# Shaping a minibinder against an IS110 family transposase

The surface this binder covers, on an IS110 family transposase from Paenibacillus, is mostly helical. One long helix presents leucine, methionine and tryptophan among polar and acidic side chains, flanked by a charged loop and a second helical stretch.

The target sequence, possibly one domain of the protein: MSRISETTLVIGTDIAKHNHVARAFNYRGIEIDKRCLFQSDENGLLNLLMWIESIKQEHGLTDVLLGVETTGHYWLPLFHFLKQRARYRSRAGEPASCQEKQGT

The starting minibinder, 94 residues long: SSKKLSPSEFVNEANKLLSNASKAPEKTKEEKRKRAKKFSPRYIESIIRVLSGALDHPRLRKAALERLRNVAEVTGDEKLAKRVRRIIEKKLSQ

Co-folded model of the target and the binder:
Amino acid sequence: MSRISETTLVIGTDIAKHNHVARAFNYRGIEIDKRCLFQSDENGLLNLLMWIESIKQEHGLTDVLLGVETTGHYWLPLFHFLKQRARYRSRAGEPASCQEKQGT
Amino acid sequence: SSKKLSPSEFVNEANKLLSNASKAPEKTKEEKRKRAKKFSPRYIESIIRVLSGALDHPRLRKAALERLRNVAEVTGDEKLAKRVRRIIEKKLSQ
Repeated sequence: MSRISETTLVIGTDIAKHNHVARAFNYRGIEIDKRCLFQSDENGLLNLLMWIESIKQEHGLTDVLLGVETTGHYWLPLFHFLKQRARYRSRAGEPASCQEKQGT
Repeated sequence: SSKKLSPSEFVNEANKLLSNASKAPEKTKEEKRKRAKKFSPRYIESIIRVLSGALDHPRLRKAALERLRNVAEVTGDEKLAKRVRRIIEKKLSQ
């Protein structure tokens, strides 16, 4: 289902209680920009989106694969927001990974 | 010599300007134009696209609107300002 091609921007996110980290990789797994620090408030989510879009423009990338490492309900607002903006695909550990596991 | 901003550097600079544009009084038109030349037009267009889309999201609408209005101030580009106002008007009239 999920495919990574040379035009795919891969975003890995480390979701914590308050401060989150996003890192950007190309299809070969090479990190292609400095990490993005953000919180789940409105300004943090906008900053993340602006950062993602800027990387897409700089590197000619057209689709985004979002991976979420550590979970908890904190990532669900981000996931729902990104789903409406682009074709994001969730990637997480096998049993804990599904979109609705963490509730709200 | 070539000094293009990376995506991370551009977002950091844009955040400073877009979040605080109304707090920086007494900048001349010339100073605004020098600042605007630092921003790649491609990045500005992308930011407008992201912020315009965020207007559709109720939780982000207010913050996106504030930043979108500040884009015109940061760039000093009247054609861009008119376009941004039209986007805002169209989105909010729905």

The binder's helix 1 lies against target Asp33, Met50 and Trp51, helix 3 follows the long target helix from Leu46 to Glu58, and helix 4 reaches target Glu42, Asn43 and Phe81. All structures and effects on binding here are computed estimates, not measurements. Each variant is built on the template, the best design so far, and compared with it.

Variant 1. The binder with Ser46Pro + Arg59Gln + Leu60Trp is predicted to bind more weakly than the template. Binder Leu60 originally rests against target Glu42, Leu45 and Phe81, while the other two positions only graze the surface. The variant cannot be placed reliably, so its contacts are unknown. Proline may disrupt helix 3, but no edit is isolated.

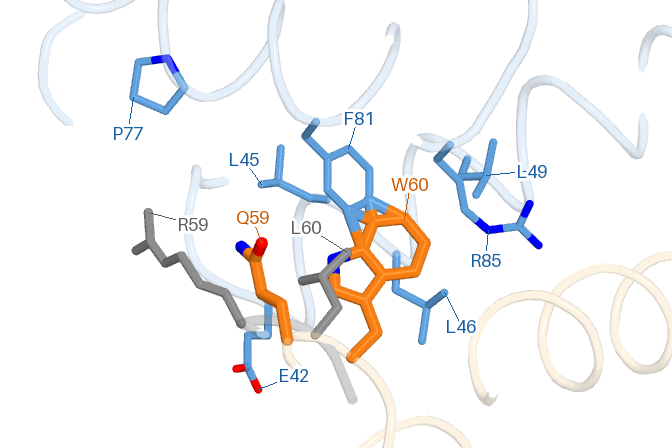
Leu60Trp and Arg59Gln near target Glu42, Leu45 and Phe81, with old side chains gray, new ones orange and target residues blue. Throughout, dashed lines are the polar contacts of just the one model drawn; the text counts only contacts that most of the models share.

Variant 2. On helix 3, Tyr43Phe + Ile47Leu leaves predicted binding about as it is. Binder Tyr43 lies against target Gln57 and hydrogen-bonds to Glu58, whereas phenylalanine lacks the hydroxyl and finds no lasting contact. Binder Leu47 only brushes target Met50, where isoleucine packed, and binder Arg49 loses its salt bridge to target Glu53. These contacts seem dispensable here, but the template stays.

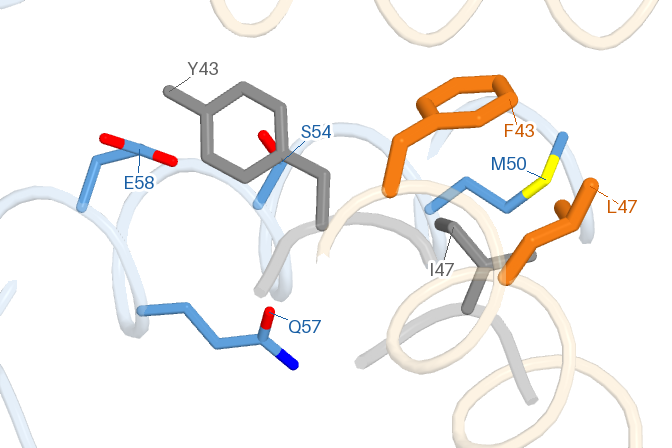
Tyr43Phe and Ile47Leu beside target Met50, Gln57 and Glu58.

Variant 3. Given Val50Leu + Asp56Ile + Ala63Pro, the binder is expected to bind less readily. Binder Val50 had fitted against target Leu49 and Glu53, with Asp56 and Ala63 making only glancing contact. No dependable arrangement emerges for the variant. Proline, which cannot donate a backbone hydrogen bond, could distort helix 4, or leucine could crowd the valine's site.

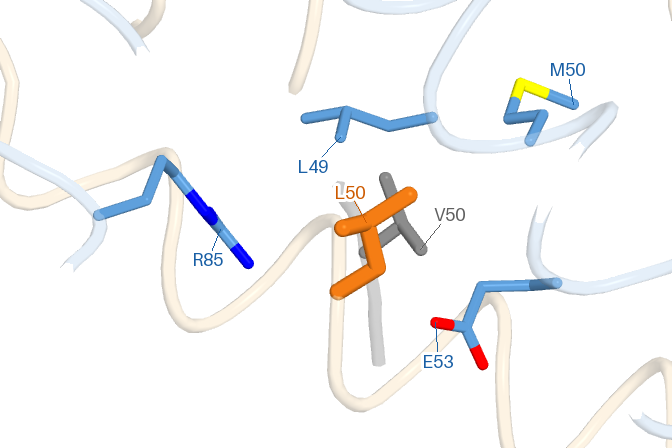
Val50Leu among target Leu49, Met50 and Glu53.

Variant 4. Leu51Ile + Ala54Met is worth a look, because it severely impairs modelled binding. Both binder positions face target Leu46, which Leu51 packs against and Ala54 just reaches. The new contacts are uncertain, but a reshaped branch and a much longer neighbour may not fit around that leucine.

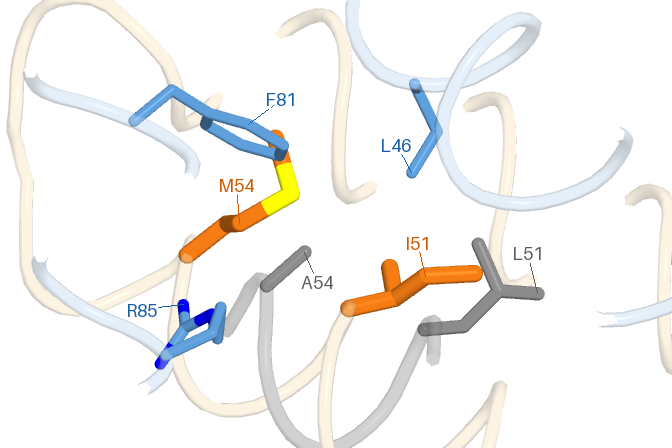
Ala54Met and Leu51Ile with target Leu46, Phe81 and Arg85.

Variant 5. The binder with Thr28Val is a stronger predicted hit than the template. This helix 2 position trades a hydroxyl for a methyl group and has no stable contact with the target in either form. Elsewhere, binder Arg67 gains a hydrogen bond to the backbone of target Asn43, and binder Tyr43 leaves target Gln57. The contacts offer no direct explanation. Thr28Val is carried forward.

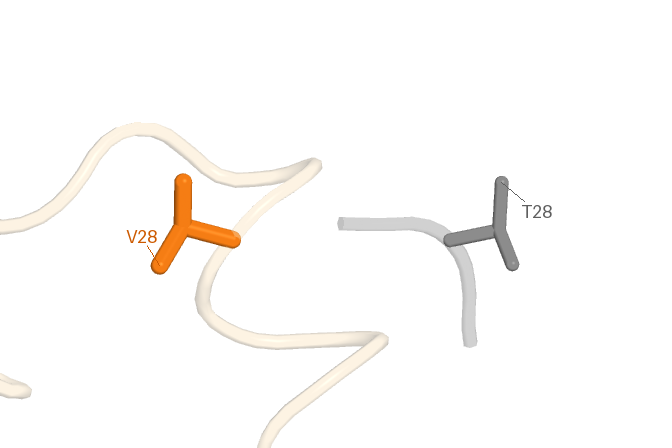
Thr28Val, with the old binder laid onto the new pose and no target residue close enough to draw.

Variant 6. Across helices 1 and 3, Val11Met + Val50Gln greatly weakens predicted binding. Binder Val11 sits on target Met50 and Trp51, and binder Val50 on target Leu49 and Glu53. With both replaced, the binder has no convincing placement. These largely greasy sites may prefer compact, nonpolar side chains, though either edit could be responsible.

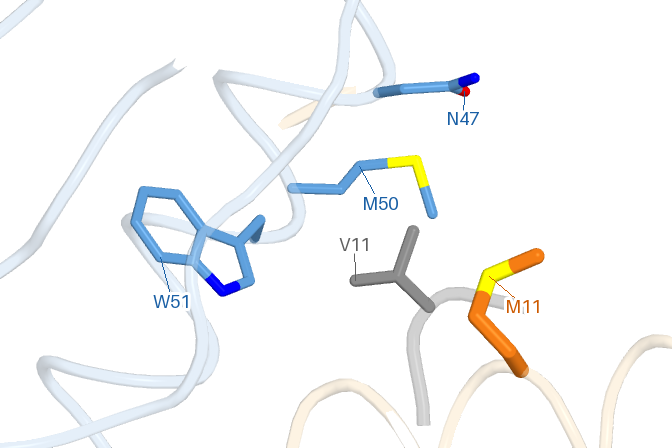
Val11Met, laid onto the earlier pose, near target Asn47, Met50 and Trp51.

Variant 7. With Arg67Leu, the binder is expected to bind far less readily. From helix 4, Arg67 hydrogen-bonds to target Asn43, including its backbone, and to Asn47, while lying against Leu46. Leucine is shorter and its side chain cannot form hydrogen bonds. The variant's pose is unresolved, but losing that polar network is the likely cause.

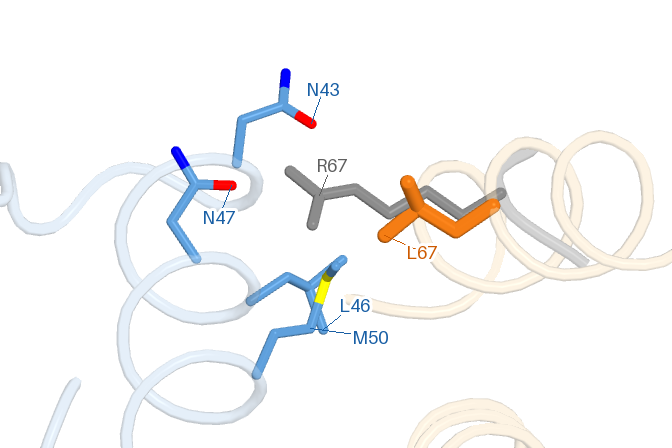
Arg67Leu, laid onto the earlier pose, near target Asn43, Leu46 and Asn47.

Variant 8. Tyr43Ile + Asp56Asn deserves a look, because it impairs computed binding. Binder Tyr43 leans on target Ser54 in this template, and isoleucine loses that contact. Binder position 56 has no consistent partner before or after. Binder Arg67 also loses its bond to the backbone of target Asn43, so part of the cost may be indirect.

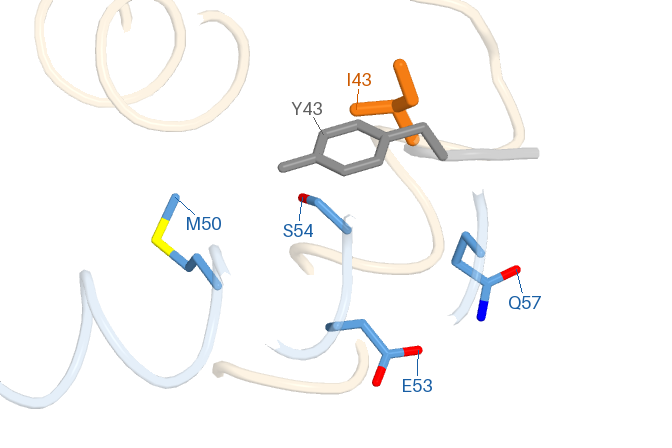
Tyr43Ile beside target Glu53, Ser54 and Gln57.

Variant 9. The binder with Leu60Ile is comparable to the template in predicted binding. Isoleucine nestles against target Glu42, Leu45 and Phe81 just as leucine does, suggesting that this site accepts either branching pattern at the same size. The edit is not kept.

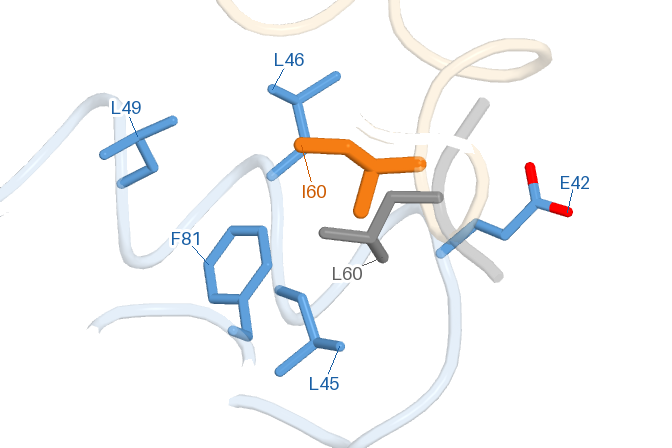
Leu60Ile with target Glu42, Leu45 and Phe81.

Variant 10. Spread along the binder, Pro7Ile + His57Asn + Leu60Trp weakens modelled binding. Binder Ile7 adds a backbone hydrogen bond to target Asp33 and packing against Trp51 and Glu58, while binder Trp60 keeps leucine's partners. However, binder position 57 loses touch with target Gln84, and binder Arg67 loses its bond to target Asn47. Those losses may outweigh the gains around helix 1.

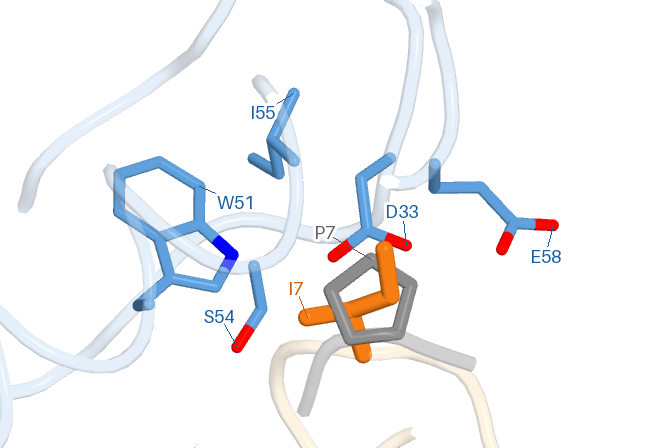
Pro7Ile among target Asp33, Trp51, Ile55 and Glu58.

Variant 11. Given Ser8Ala + Gly53Leu, the binder is predicted to bind far more readily. Binder Ser8 only skimmed the target, whereas Ala8 meets target Lys34 and bonds through its backbone to Asp33. Binder Leu53 reaches target Phe81 and Arg85, where glycine offered nothing. Binder Ser6 also gains a hydrogen bond to target Asp33, and binder Glu9 a salt bridge to target Lys34. Both new residues favor helices, which may help too. The pair shares the credit and enters the template.

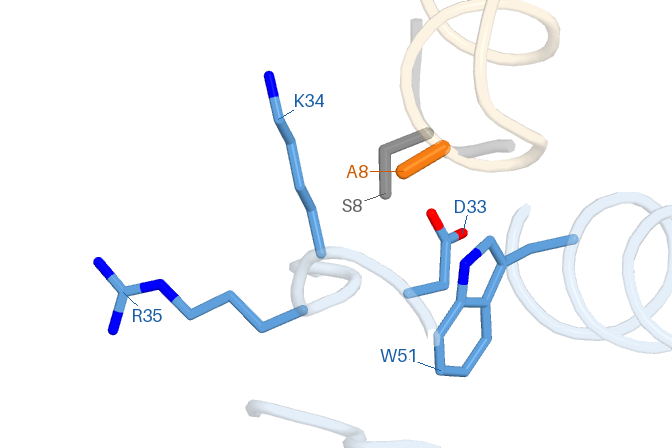
Ser8Ala beside target Asp33, Lys34, Arg35 and Trp51.

Variant 12. His57Phe merits attention, because it sharply impairs predicted binding. This binder loop position contacts target Phe81 with either ring. Farther away, binder Ser6, Ala8 and Glu9 lose their polar links to target Asp33 and Lys34. The larger ring may shift how the whole binder sits in this template.

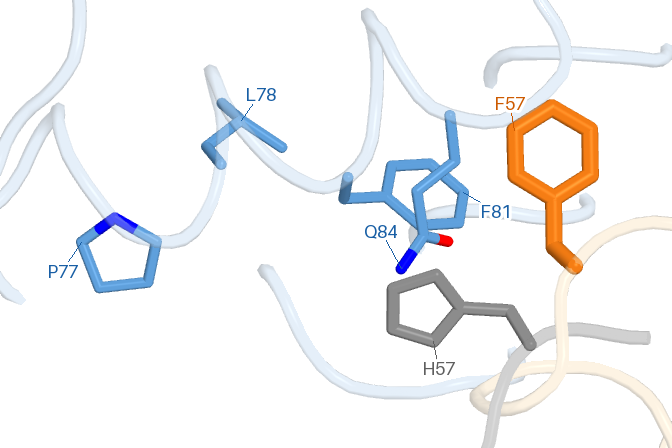
His57Phe near target Pro77, Leu78, Phe81 and Gln84.

Variant 13. The binder with Ala14Ile is expected to bind about as well as the template. Alanine at this helix 1 position makes no sustained contact, and isoleucine only just reaches target Met50. That seems too little to matter, and the template is unchanged.

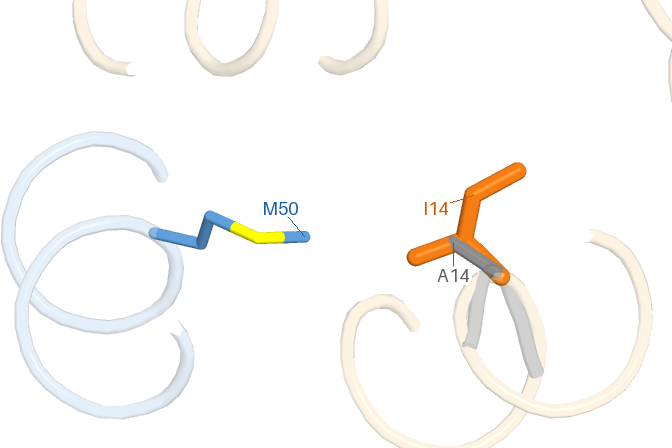
Ala14Ile next to target Met50.

Variant 14. In the binder's opening loop and helix 3, Lys4Glu + Tyr43Ile greatly weakens computed binding. Reversing the charge of binder Lys4 removes its salt bridge to target Glu58. Binder Ile43 lies against target Ser54, Gln57 and Glu58 but cannot keep tyrosine's hydrogen bond to that glutamate. Leaving the acid without these partners may be costly, and binder Leu53 also slips off target Phe81.

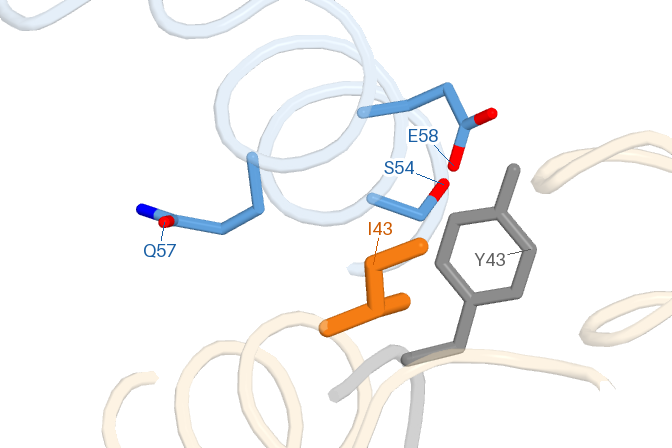
Tyr43Ile with target Ser54, Gln57 and Glu58.

Variant 15. With Ser6Asp + Asn15Met + Arg42Asp, the binder is predicted to bind far less readily. In the template, binder Ser6 and Asn15 hydrogen-bond to target Asp33 and Asn47 respectively, and binder Arg42 rests on target Gln57. No trustworthy pose remains. Plausibly, the new aspartates are repelled by nearby target acids, and methionine cannot replace the amide's hydrogen bond.

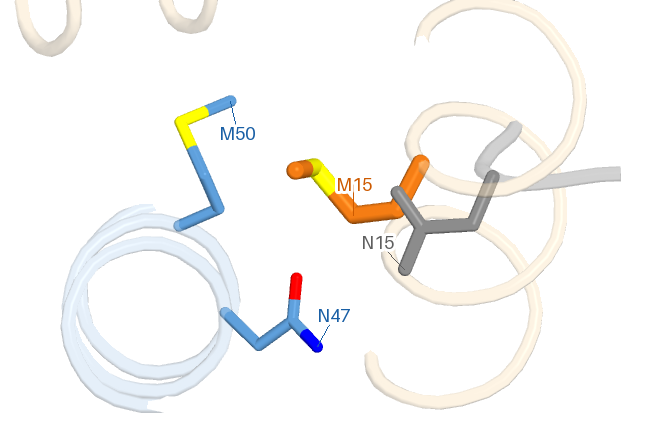
Asn15Met near target Asn47 and Met50.

Variant 16. Ala14Ile + Tyr43Lys + His57Phe is worth a look, because it improves predicted binding. Binder Phe57 spreads over target Pro77, Leu78 and Phe81, a nonpolar patch where histidine met only Phe81. Binder Ile14 brushes target Met50, and binder Lys43 merely grazes target Glu58, giving up tyrosine's packing and hydrogen bond. Binder Arg49 gains a salt bridge to target Glu53. On this same template, His57Phe alone is very harmful and Ala14Ile alone is neutral, so the lysine may let the binder settle in a way that suits the ring, though it is never tried by itself. All three edits are kept.

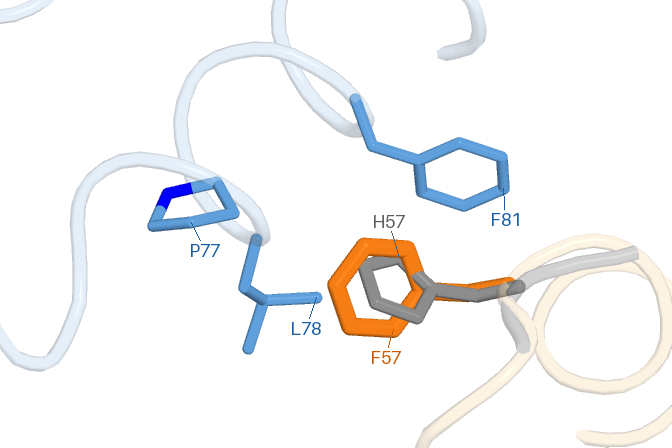
His57Phe with target Pro77, Leu78 and Phe81.

The best design overall is variant 16, which carries Ser8Ala + Ala14Ile + Thr28Val + Tyr43Lys + Gly53Leu + His57Phe. It is predicted to bind far better than the starting design, and its interface is modelled with confidence.

Its sequence: SSKKLSPAEFVNEINKLLSNASKAPEKVKEEKRKRAKKFSPRKIESIIRVLSLALDFPRLRKAALERLRNVAEVTGDEKLAKRVRRIIEKKLSQ

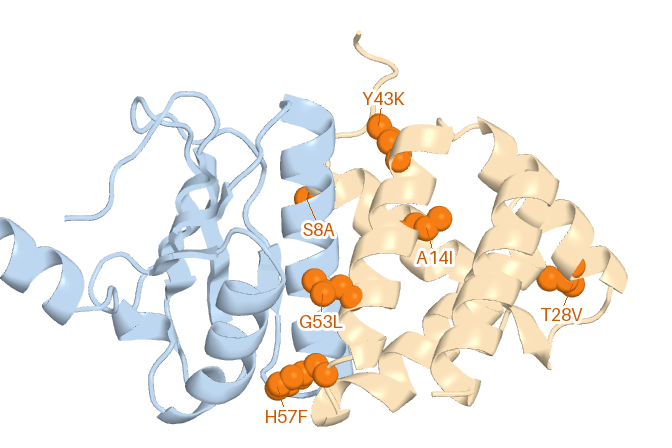
The whole final complex, with the target pale blue, the binder pale orange and side chains that differ from the start as orange spheres.

So what does this target want? Along its long helix, the predictions favor modestly sized nonpolar side chains. Binder Val11, Ile47, Val50, Leu51 and Leu60 together cover target Leu45, Leu46, Leu49, Met50 and Trp51, and isoleucine serves equally well at position 60. Around target Phe81 they favor binder Leu53, introduced together with Ala8, and binder Phe57, which helps only in the company of Ile14 and Lys43.

Around that core, the predictions favor matched polar groups. The clearest case is binder Arg67, bonded to target Asn43 and Asn47, with binder Asn15 also reaching Asn47. Small residues at binder positions 6 and 8 engage target Asp33, while binder Lys4 and Glu9 offer opposite charges to target Glu58 and Lys34. Away from the interface, valine is preferred to threonine at binder position 28, for reasons that remain unclear.

The predictions argue against trading binder Arg67 for leucine. Less certainly, since these edits come in groups, they also disfavor prolines within helices 3 and 4, longer side chains at binder positions 11, 50 and 54, tryptophan at 60, isoleucine at 43, and acids facing target Asp33 or Glu58. They favor judging each edit across the whole interface, because a change at one end can cost contacts at the other.